Researcher: An arginine stands out beside the greasy patch on this target, the polyhydroxyalkanoic acid system protein from Pacificimonas.

The target is: MEKTFQQDVPHKLGKAEAKRRMEDGLPKLLSMLPGGRADHRWEGDAMLMDYAALGQSASARMEVLEDRVLVTITLGGMLAAMGDKIAGMLGRGTRDMLEDKRRPR

The starting binder, three helices long, is: PALVVVLLLIVIVALLKYLKNPDMPIETVMREMRAAIQRVRRVYRRRRRRRRREEEEEEEEEEAVEEAIRFLISFANQ

In silico complex, binder last:
């Protein structure tokens, strides 16, 4: 069973500049991944990433819009059972960090 | 198994941080990403040394993913 997660991430670059920065940075970041196969490609305004190692794989899609990026992460295999936690942590975690969870120290 | 997801998440968070901070050089993001990868590898290596069975492997992988997500949230919060 596969499970997908989506997240919107705002930016102020405009579509063309955001795509340029992603294409500039992404190969360098992917090259840092150990051991496996990490690839990316563009389908129009969407950038697709695949990473495979040790018989497992994960993929992501980042669709670039004028003022945001739509991130979709697909989990396969036994990680799908953990997807509820992962989605919640990514969505609520970013909001909670921005709101500051009260640091009494 | 869970490692590939965590590593891909690290790339996504790093790239998003790079996009959201136009004045941040890619070398800074790469340095932070290298540190995150090394931390995940260290956690994963500890789990392998304590492996006993296939079922426990799945539980250890779940724990590793949770730990990596906590690290990524801290990383994004910087």
């Amino acid at each position: 069973m596969e499970k997908t997660f989506q997240q919107d991430v705002p930016h102020k670059l405009g579509k063309a500049e955001a795509k340029r920065r992603m294409e500039d940075g992404l190969p360098k970041l992917l090259s840092m991944l150990p051991g496996g196969r990490a690839d990316h490609r563009w389908e129009g305004d969407a950038m697709l990433m695949d990473y495979a190692a040790l018989g497992q794989s994960a993929s992501a899609r980042m669709e670039v819009l004028e003022d945001r990026v739509l991130v979709t992460i697909t989990l396969g295999g036994m990680l799908a059972a953990m997807g509820d936690k992962i989605a919640g942590m990514l969505g609520r975690g970013t909001r909670d960090m921005l709101e500051d969870k009260r640091r009494p120290r | 198994p869970a490692l590939v997801v965590v590593l891909l998440l690290i790339v996504i968070v790093a790239l998003l941080k790079y996009l959201k901070n136009p004045d941040m050089p890619i070398e800074t993001v790469m340095r932070e990403m290298r540190a995150a990868i090394q931390r995940v590898r260290r956690v994963y290596r500890r789990r392998r040394r304590r492996r006993r069975r296939e079922e426990e492997e799945e539980e250890e992988e779940e724990e590793a993913v949770e730990e990596a997500i906590r690290f990524l949230i801290s990383f994004a919060n910087q």

Modeller: Every structure and effect here is predicted, with no binding measurements behind it. That arginine is the target's Arg21, met by the end of the binder's first helix. Replaced residues are always the binder's, and whatever they touch is the target's. The starting binder remains the parent until a design outdoes it.

Researcher: Take I12A, L15S and R34S. Ile12 touches Met49, Ala60, Val71 and Ile73; Leu15 touches Met22, Leu26, Leu29 and Met62; Arg34 touches Met32. Is this design likely to be stickier?

Modeller: No, likely less sticky. Ser15 keeps only Leu26, while Ala12 and Ser34 barely reach the target. Smaller side chains probably leave the hydrophobic surface underfilled.

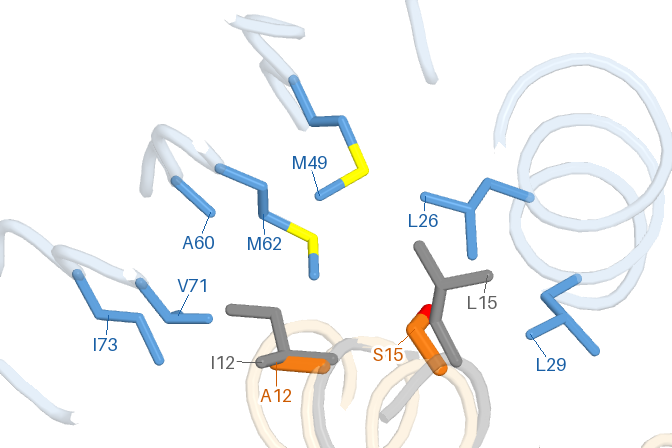
L15S and I12A near target Leu26, Met49 and Ile73, with old side chains gray, new ones orange and target residues blue. Throughout, dashed lines are the polar contacts of just the one model drawn; a bond that most other predictions lack is treated as absent in the text.

Researcher: Are V4P, V5A, L16A and I73R an upgrade? Val4 meets Tyr51, Ala53, Gln56 and Ser57; Val5 meets Leu75 and Leu79; Leu16 meets Val9, Met62 and Val71; binder Ile73 meets Met89.

Modeller: No, a predicted sideways move. Pro4 keeps Tyr51 and Gln56, and Ala16 keeps Val9, but Ala5 and Arg73 contribute little. The thinner packing seems tolerable in this combination.

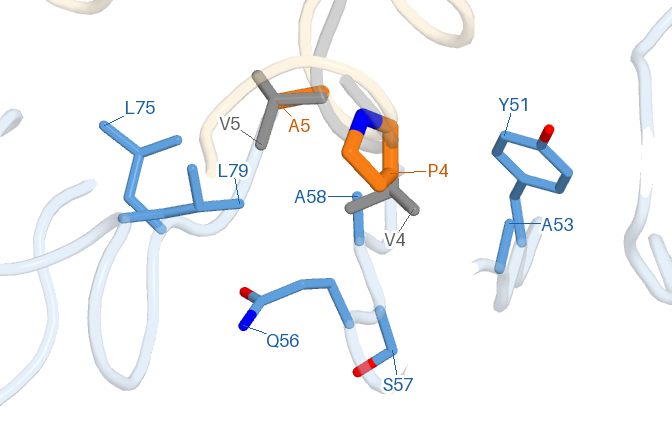
V4P and V5A near target Tyr51, Gln56 and Leu79.

Researcher: What is the net effect of V6T, Q38R and I73R? Only Ile73 has a steady partner, Met89.

Modeller: None is predicted. Arg73 forms a salt bridge with Asp96, perhaps offsetting the lost packing; the other two stay clear of the target.

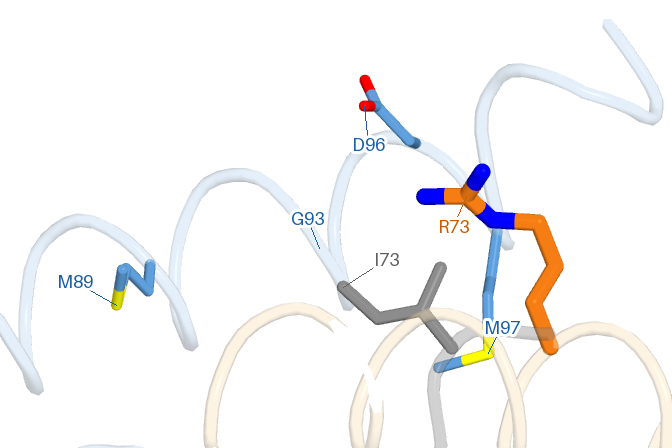
I73R near target Met89 and Asp96.

Researcher: Val11 rests on Leu30 and Leu33, and Leu16 on Val9, Met62 and Val71. Would V11M with L16H be stickier?

Modeller: No, likely less sticky. Met11 reaches Leu26, Leu30 and Met49, while His16 keeps only Val9. Alanine loses the same contacts without an overall cost, so histidine's polarity or methionine's length may matter more.

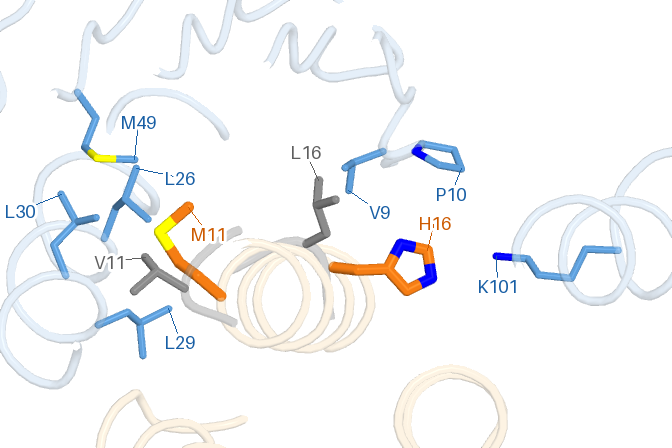
V11M and L16H near target Val9, Leu30 and Met49.

Researcher: Are R41M, E62A and I73R an upgrade? Arg41 has no steady partner, Glu62 touches Met82 and pairs with Lys85, and binder Ile73 touches Met89.

Modeller: Yes, a predicted upgrade, and the new parent. The binder shifts, Ala62 forms a backbone hydrogen bond with Gly88, and Arg73 meets Gln7; Met41 makes no steady contact. Giving up the salt bridge may permit better seating.

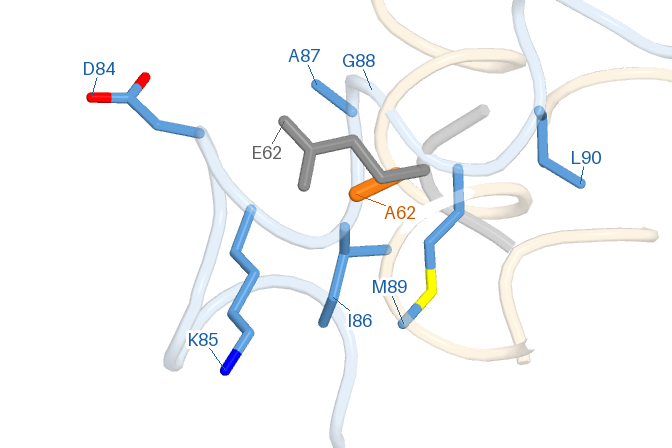
E62A near target Lys85 and Gly88, with the old binder laid onto the new pose.

Researcher: Ala2 grazes Leu79 and Ile86, while Ile26 lies against Gly25, Lys28 and Leu29. What do A2N and I26H do overall?

Modeller: They bring a predicted loss. The binder moves, leaving Asn2 brushing Gln56 and His26 brushing Arg21. Binder Tyr18 also loses its hydrogen bond to Asp24. Losing isoleucine's hydrophobic support may unsettle this end.

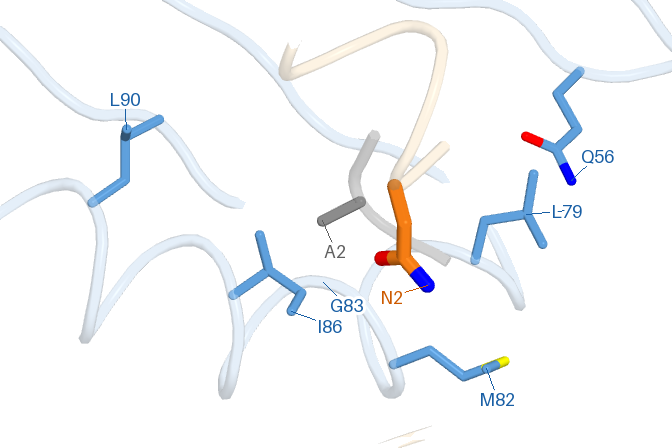
A2N near target Gln56, Leu79 and Ile86.

Researcher: Might L3M, V5A, M30Q and F75L be stickier? Leu3 has no steady partner, Val5 touches Leu75, Met30 touches Lys28 and Met32, and Phe75 touches Val9.

Modeller: Yes, likely stickier, so this becomes the parent. In a shifted pose, Met3 reaches Leu54, and Gln30 hydrogen-bonds to Lys28's backbone while keeping Met32. Ala5 and binder Leu75 make only light contact. The new interactions plausibly help, though none is tested alone.

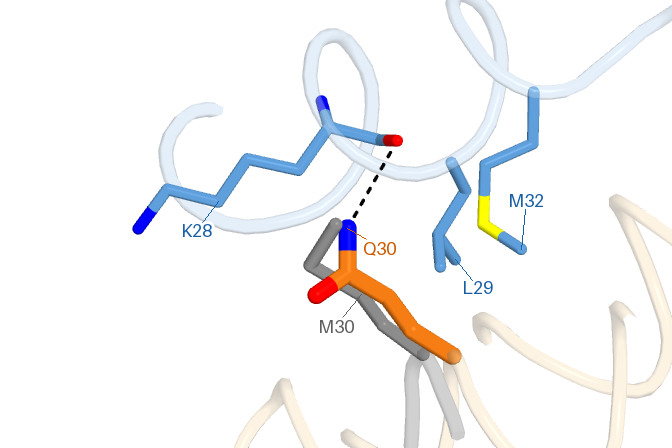
M30Q near target Lys28 and Met32.

Researcher: Pro1 sits against Gln56 and Met78, and Ile69 against Phe5 and Leu90. Are P1S and I69L an upgrade?

Modeller: Yes, a predicted upgrade, and both carry forward. Ser1 makes a backbone hydrogen bond to Gln56, while Leu69 just grazes Leu90. With packing reduced, the contacts hardly explain the gain.

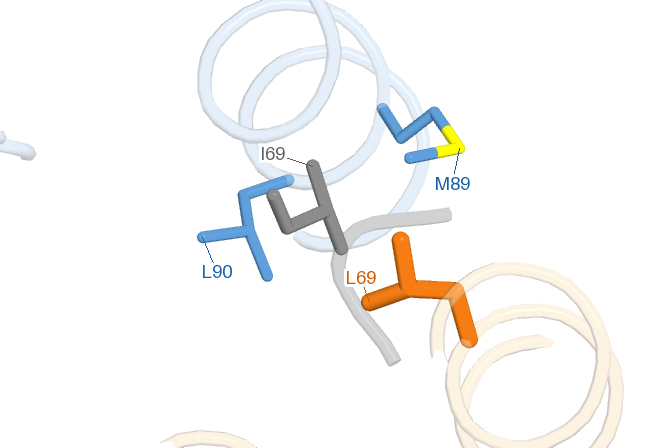
I69L near target Met89 and Leu90, with the old binder laid onto the new pose.

Researcher: What is the net effect of S1P, I26L and L72V? Ser1 bonds to Gln56, Ile26 touches Lys28 and Leu29, and Leu72 has no steady partner.

Modeller: A large predicted loss. Pro1 merely rests on Gln56, Leu26 adds Gly25, and Val72 stays clear. Binder Pro22 and Gln30 lose their hydrogen bonds to Arg21 and Lys28, so leucine's different branching may disturb the neighbouring fit.

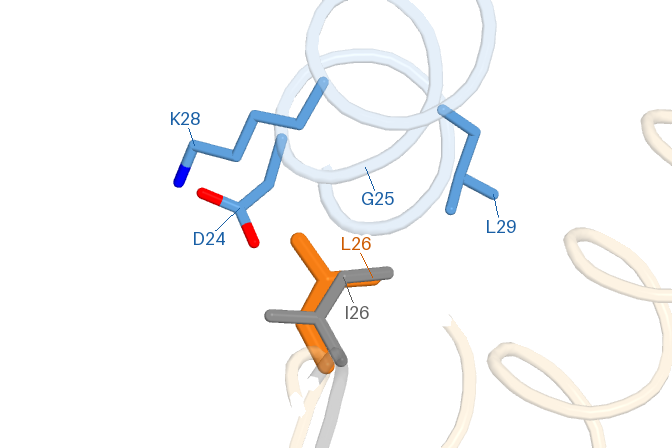
I26L near target Gly25, Lys28 and Leu29.

Researcher: Would A2V, M33E and L72W be stickier? Ala2 touches Leu79, Met33 touches Leu29 and Met32, and Leu72 lacks a partner.

Modeller: No, likely less sticky, although Val2 adds Met82 and Ile86, and Trp72 reaches Gln7. Glu33 keeps methionine's partners but puts a charge against greasy side chains, a plausible cost.

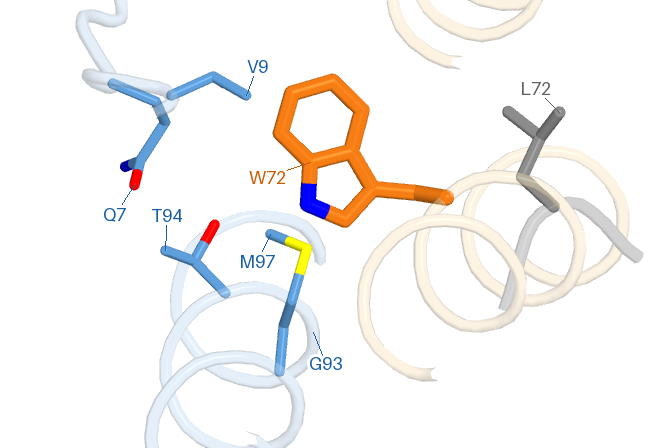
L72W near target Gln7 and Val9.

Researcher: Leu9 meets target Ile73, and Leu69 grazes Leu90. Are L9Y and L69P an upgrade?

Modeller: No, a predicted downgrade. Tyr9 keeps Ile73, adds Leu90 and hydrogen-bonds to Gln7 and Thr94. Pro69 loses contact and may distort the third helix, outweighing those additions.

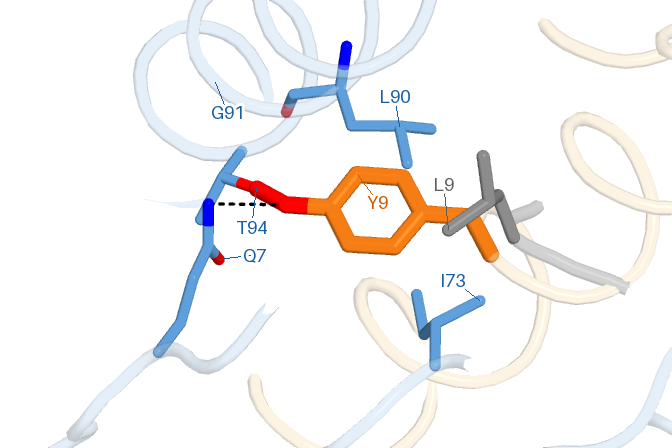
L9Y near target Gln7, Ile73 and Thr94.

Researcher: Lys20 brushes Val9 and Pro10, and Met41 brushes Pro34. What do K20E and M41A do on balance?

Modeller: They give a predicted loss. Glu20 keeps the same light contacts and Ala41 has none. The reversed charge may be unwelcome near target Glu99 and Asp100, though the contacts don't establish that.

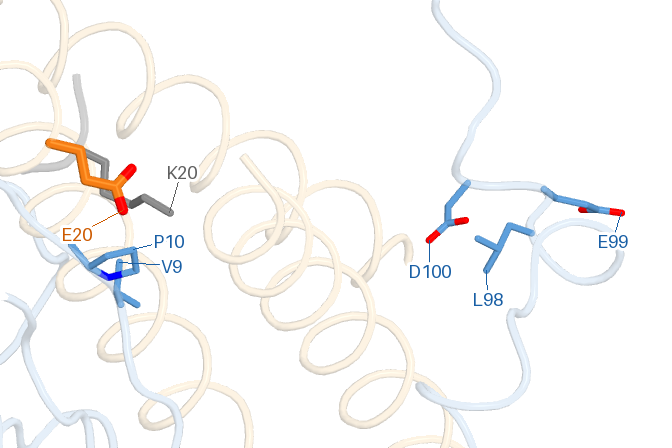
K20E near target Val9, Pro10, Glu99 and Asp100.

Researcher: Leu8 covers Met49, Ala58 and Ser59, and Pro22 has a backbone hydrogen bond to Arg21. Would L8W and P22W be stickier?

Modeller: No, likely far less sticky. Trp8 adds Tyr51 and Ala60, and Trp22 adds Leu13, but the binder shifts and its Val4, Leu7 and Ile12 each lose a contact. The bulky rings probably disrupt the first helix's seating.

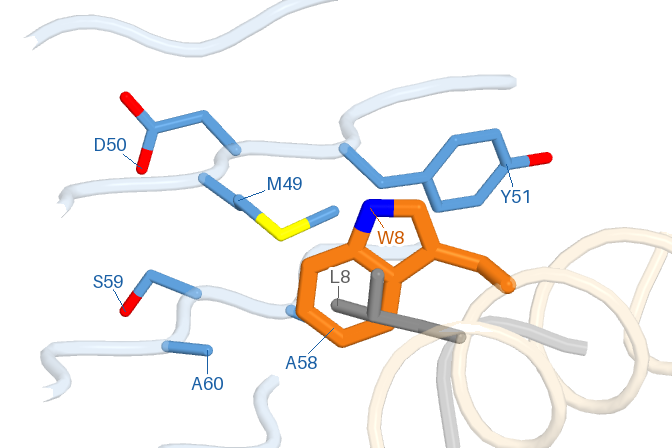
L8W near target Met49, Tyr51 and Ala58.

Researcher: Are A14M and A35R an upgrade? Ala14 grazes Leu29, and Ala35 has no steady partner.

Modeller: Yes, a predicted upgrade, giving a new parent. Met14 still only grazes Leu29 and Arg35 stays clear, but binder Met33 gains Leu33. Any benefit seems indirect.

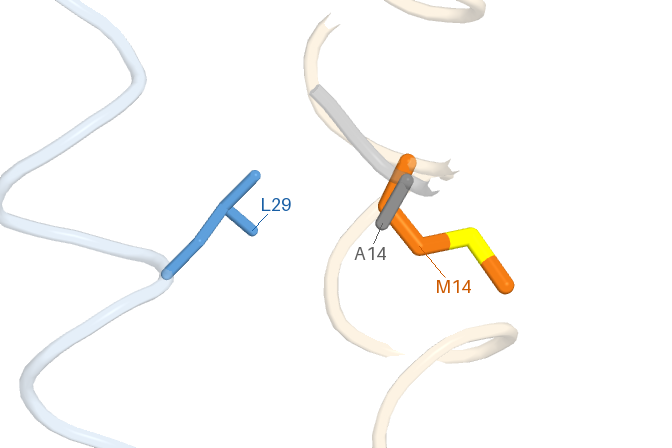
A14M near target Leu29.

Researcher: What is the net effect of V4P, L9I and I37L? Val4 touches Tyr51, Ala53, Gln56 and Ser57; Leu9 touches Ile73; Ile37 touches Met32.

Modeller: A predicted loss. Pro4 drops Ala53, while the other two keep their partners. Since an earlier design tolerates V4P, the cause is unclear.

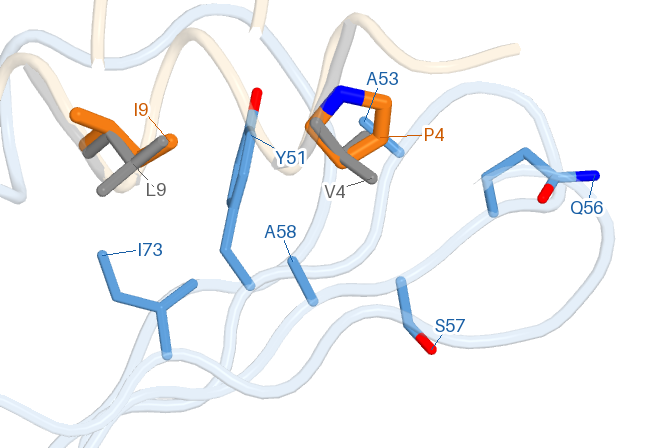
V4P and L9I near target Tyr51, Ala53 and Ile73.

Researcher: Ser1 now only brushes Gln56 and Met78, and Ile26 touches Lys28 and Leu29. Might S1T and I26K be stickier?

Modeller: No, likely less sticky. Thr1 brushes Gln56, and Lys26 trades its packing for a salt bridge with Asp24. Binder Gln30 loses its hydrogen bond to Lys28, again suggesting that isoleucine's shape supports this region.

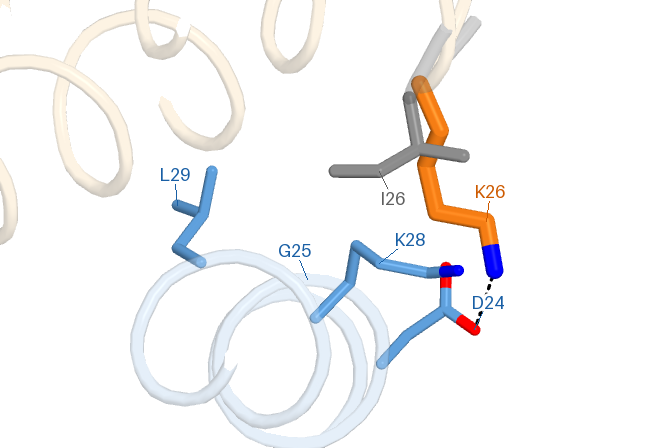
I26K near target Asp24, Lys28 and Leu29.

Researcher: Are M3Q, R34F and A62P an upgrade? The old residues touch Leu54, Met32 and Met82, respectively.

Modeller: No, a predicted downgrade. Gln3 lets go, while Phe34 and Pro62 barely reach their partners. Weaker packing and a proline within a helix could both contribute.

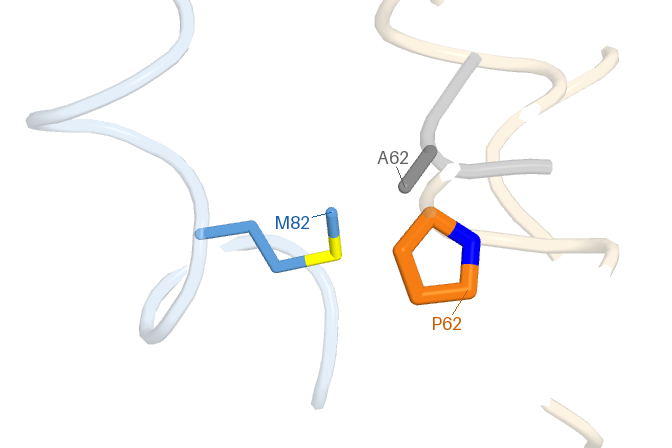
A62P near target Met82, with the old binder laid onto the new pose.

Researcher: What do V4A, Y18F and L19F do overall? Val4 meets Tyr51, Ala53, Gln56 and Ser57; Tyr18 meets Arg21 and Gly25 and hydrogen-bonds to Asp24; Leu19 meets Leu13, Ala18 and Met22.

Modeller: They bring a predicted loss. Ala4 drops Ala53 but gains a backbone hydrogen bond to Gln56, and Phe19 trades Met22 for His11 and Val69. Phe18 lacks the hydroxyl that bonds to Asp24, one likely cost.

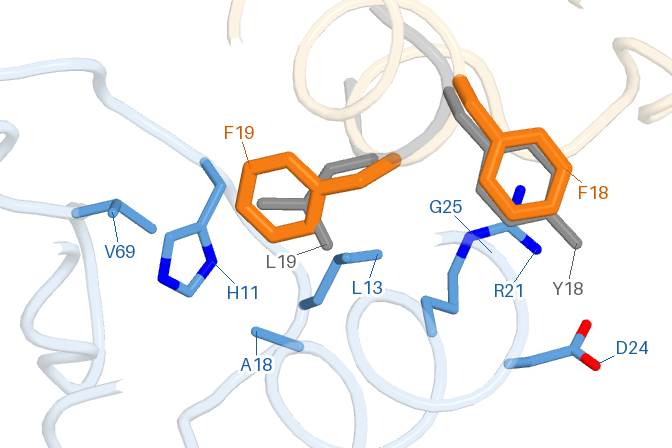
L19F and Y18F near target His11, Arg21 and Asp24.

Researcher: Would L9M, L19V and I37F be stickier? Leu9 touches Ile73; Leu19 touches Leu13, Ala18 and Met22; Ile37 touches Met32.

Modeller: No, likely less sticky. The binder shifts, Met9 keeps Ile73, and Phe37 adds Leu33 and Pro34. Val19 gains Arg21 but loses Leu13 and Ala18, so it may be too short for that hollow.

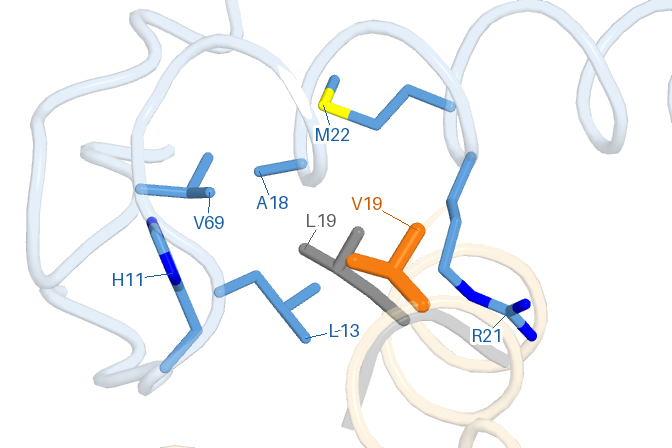
L19V near target Leu13, Ala18, Arg21 and Met22.

Researcher: Which design is best overall?

Modeller: The parent that gains A14M and A35R. It is predicted to bind far better than the start, with a confidently modelled interface.

Its sequence is: SAMVAVLLLIVIVMLLKYLKNPDMPIETVQREMRRAIQRVMRVYRRRRRRRRREEEEEEEEAEAVEEALRFLRSLANQ

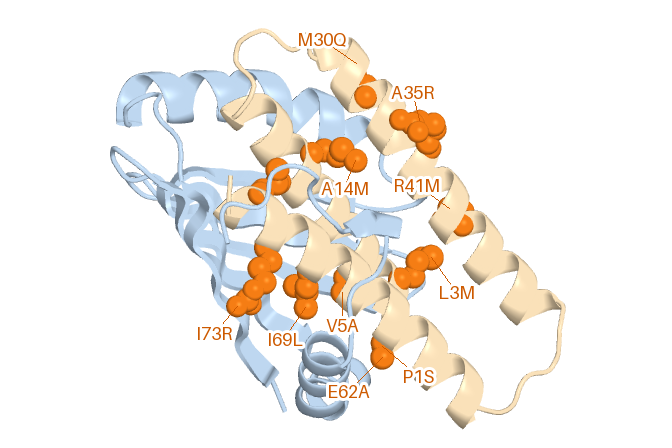
The final complex, with the target pale blue, the binder pale orange and side chains that differ from the start as orange spheres.

Researcher: What does this target want from a binder?

Modeller: The predictions favor medium-sized hydrophobic side chains along the first helix: binder Leu8 and Ile12 against target Met49, and Leu15 and Leu19 against target Met22. Binder Tyr18 supplies a ring for Arg21 and a hydroxyl for Asp24. On the second helix, they favor Ile26 against Leu29, Gln30 bonding to Lys28's backbone, and a greasy Met33 against Met32. On the third, a small Ala62 sits against Met82.

Because replacements come in groups, individual roles remain inferences. Still, the predictions argue against shrinking the central side chains, crowding position 8, putting charge on the greasy patch or introducing proline into the third helix. Extra contacts often come with weaker predicted binding when neighbouring residues lose their fit.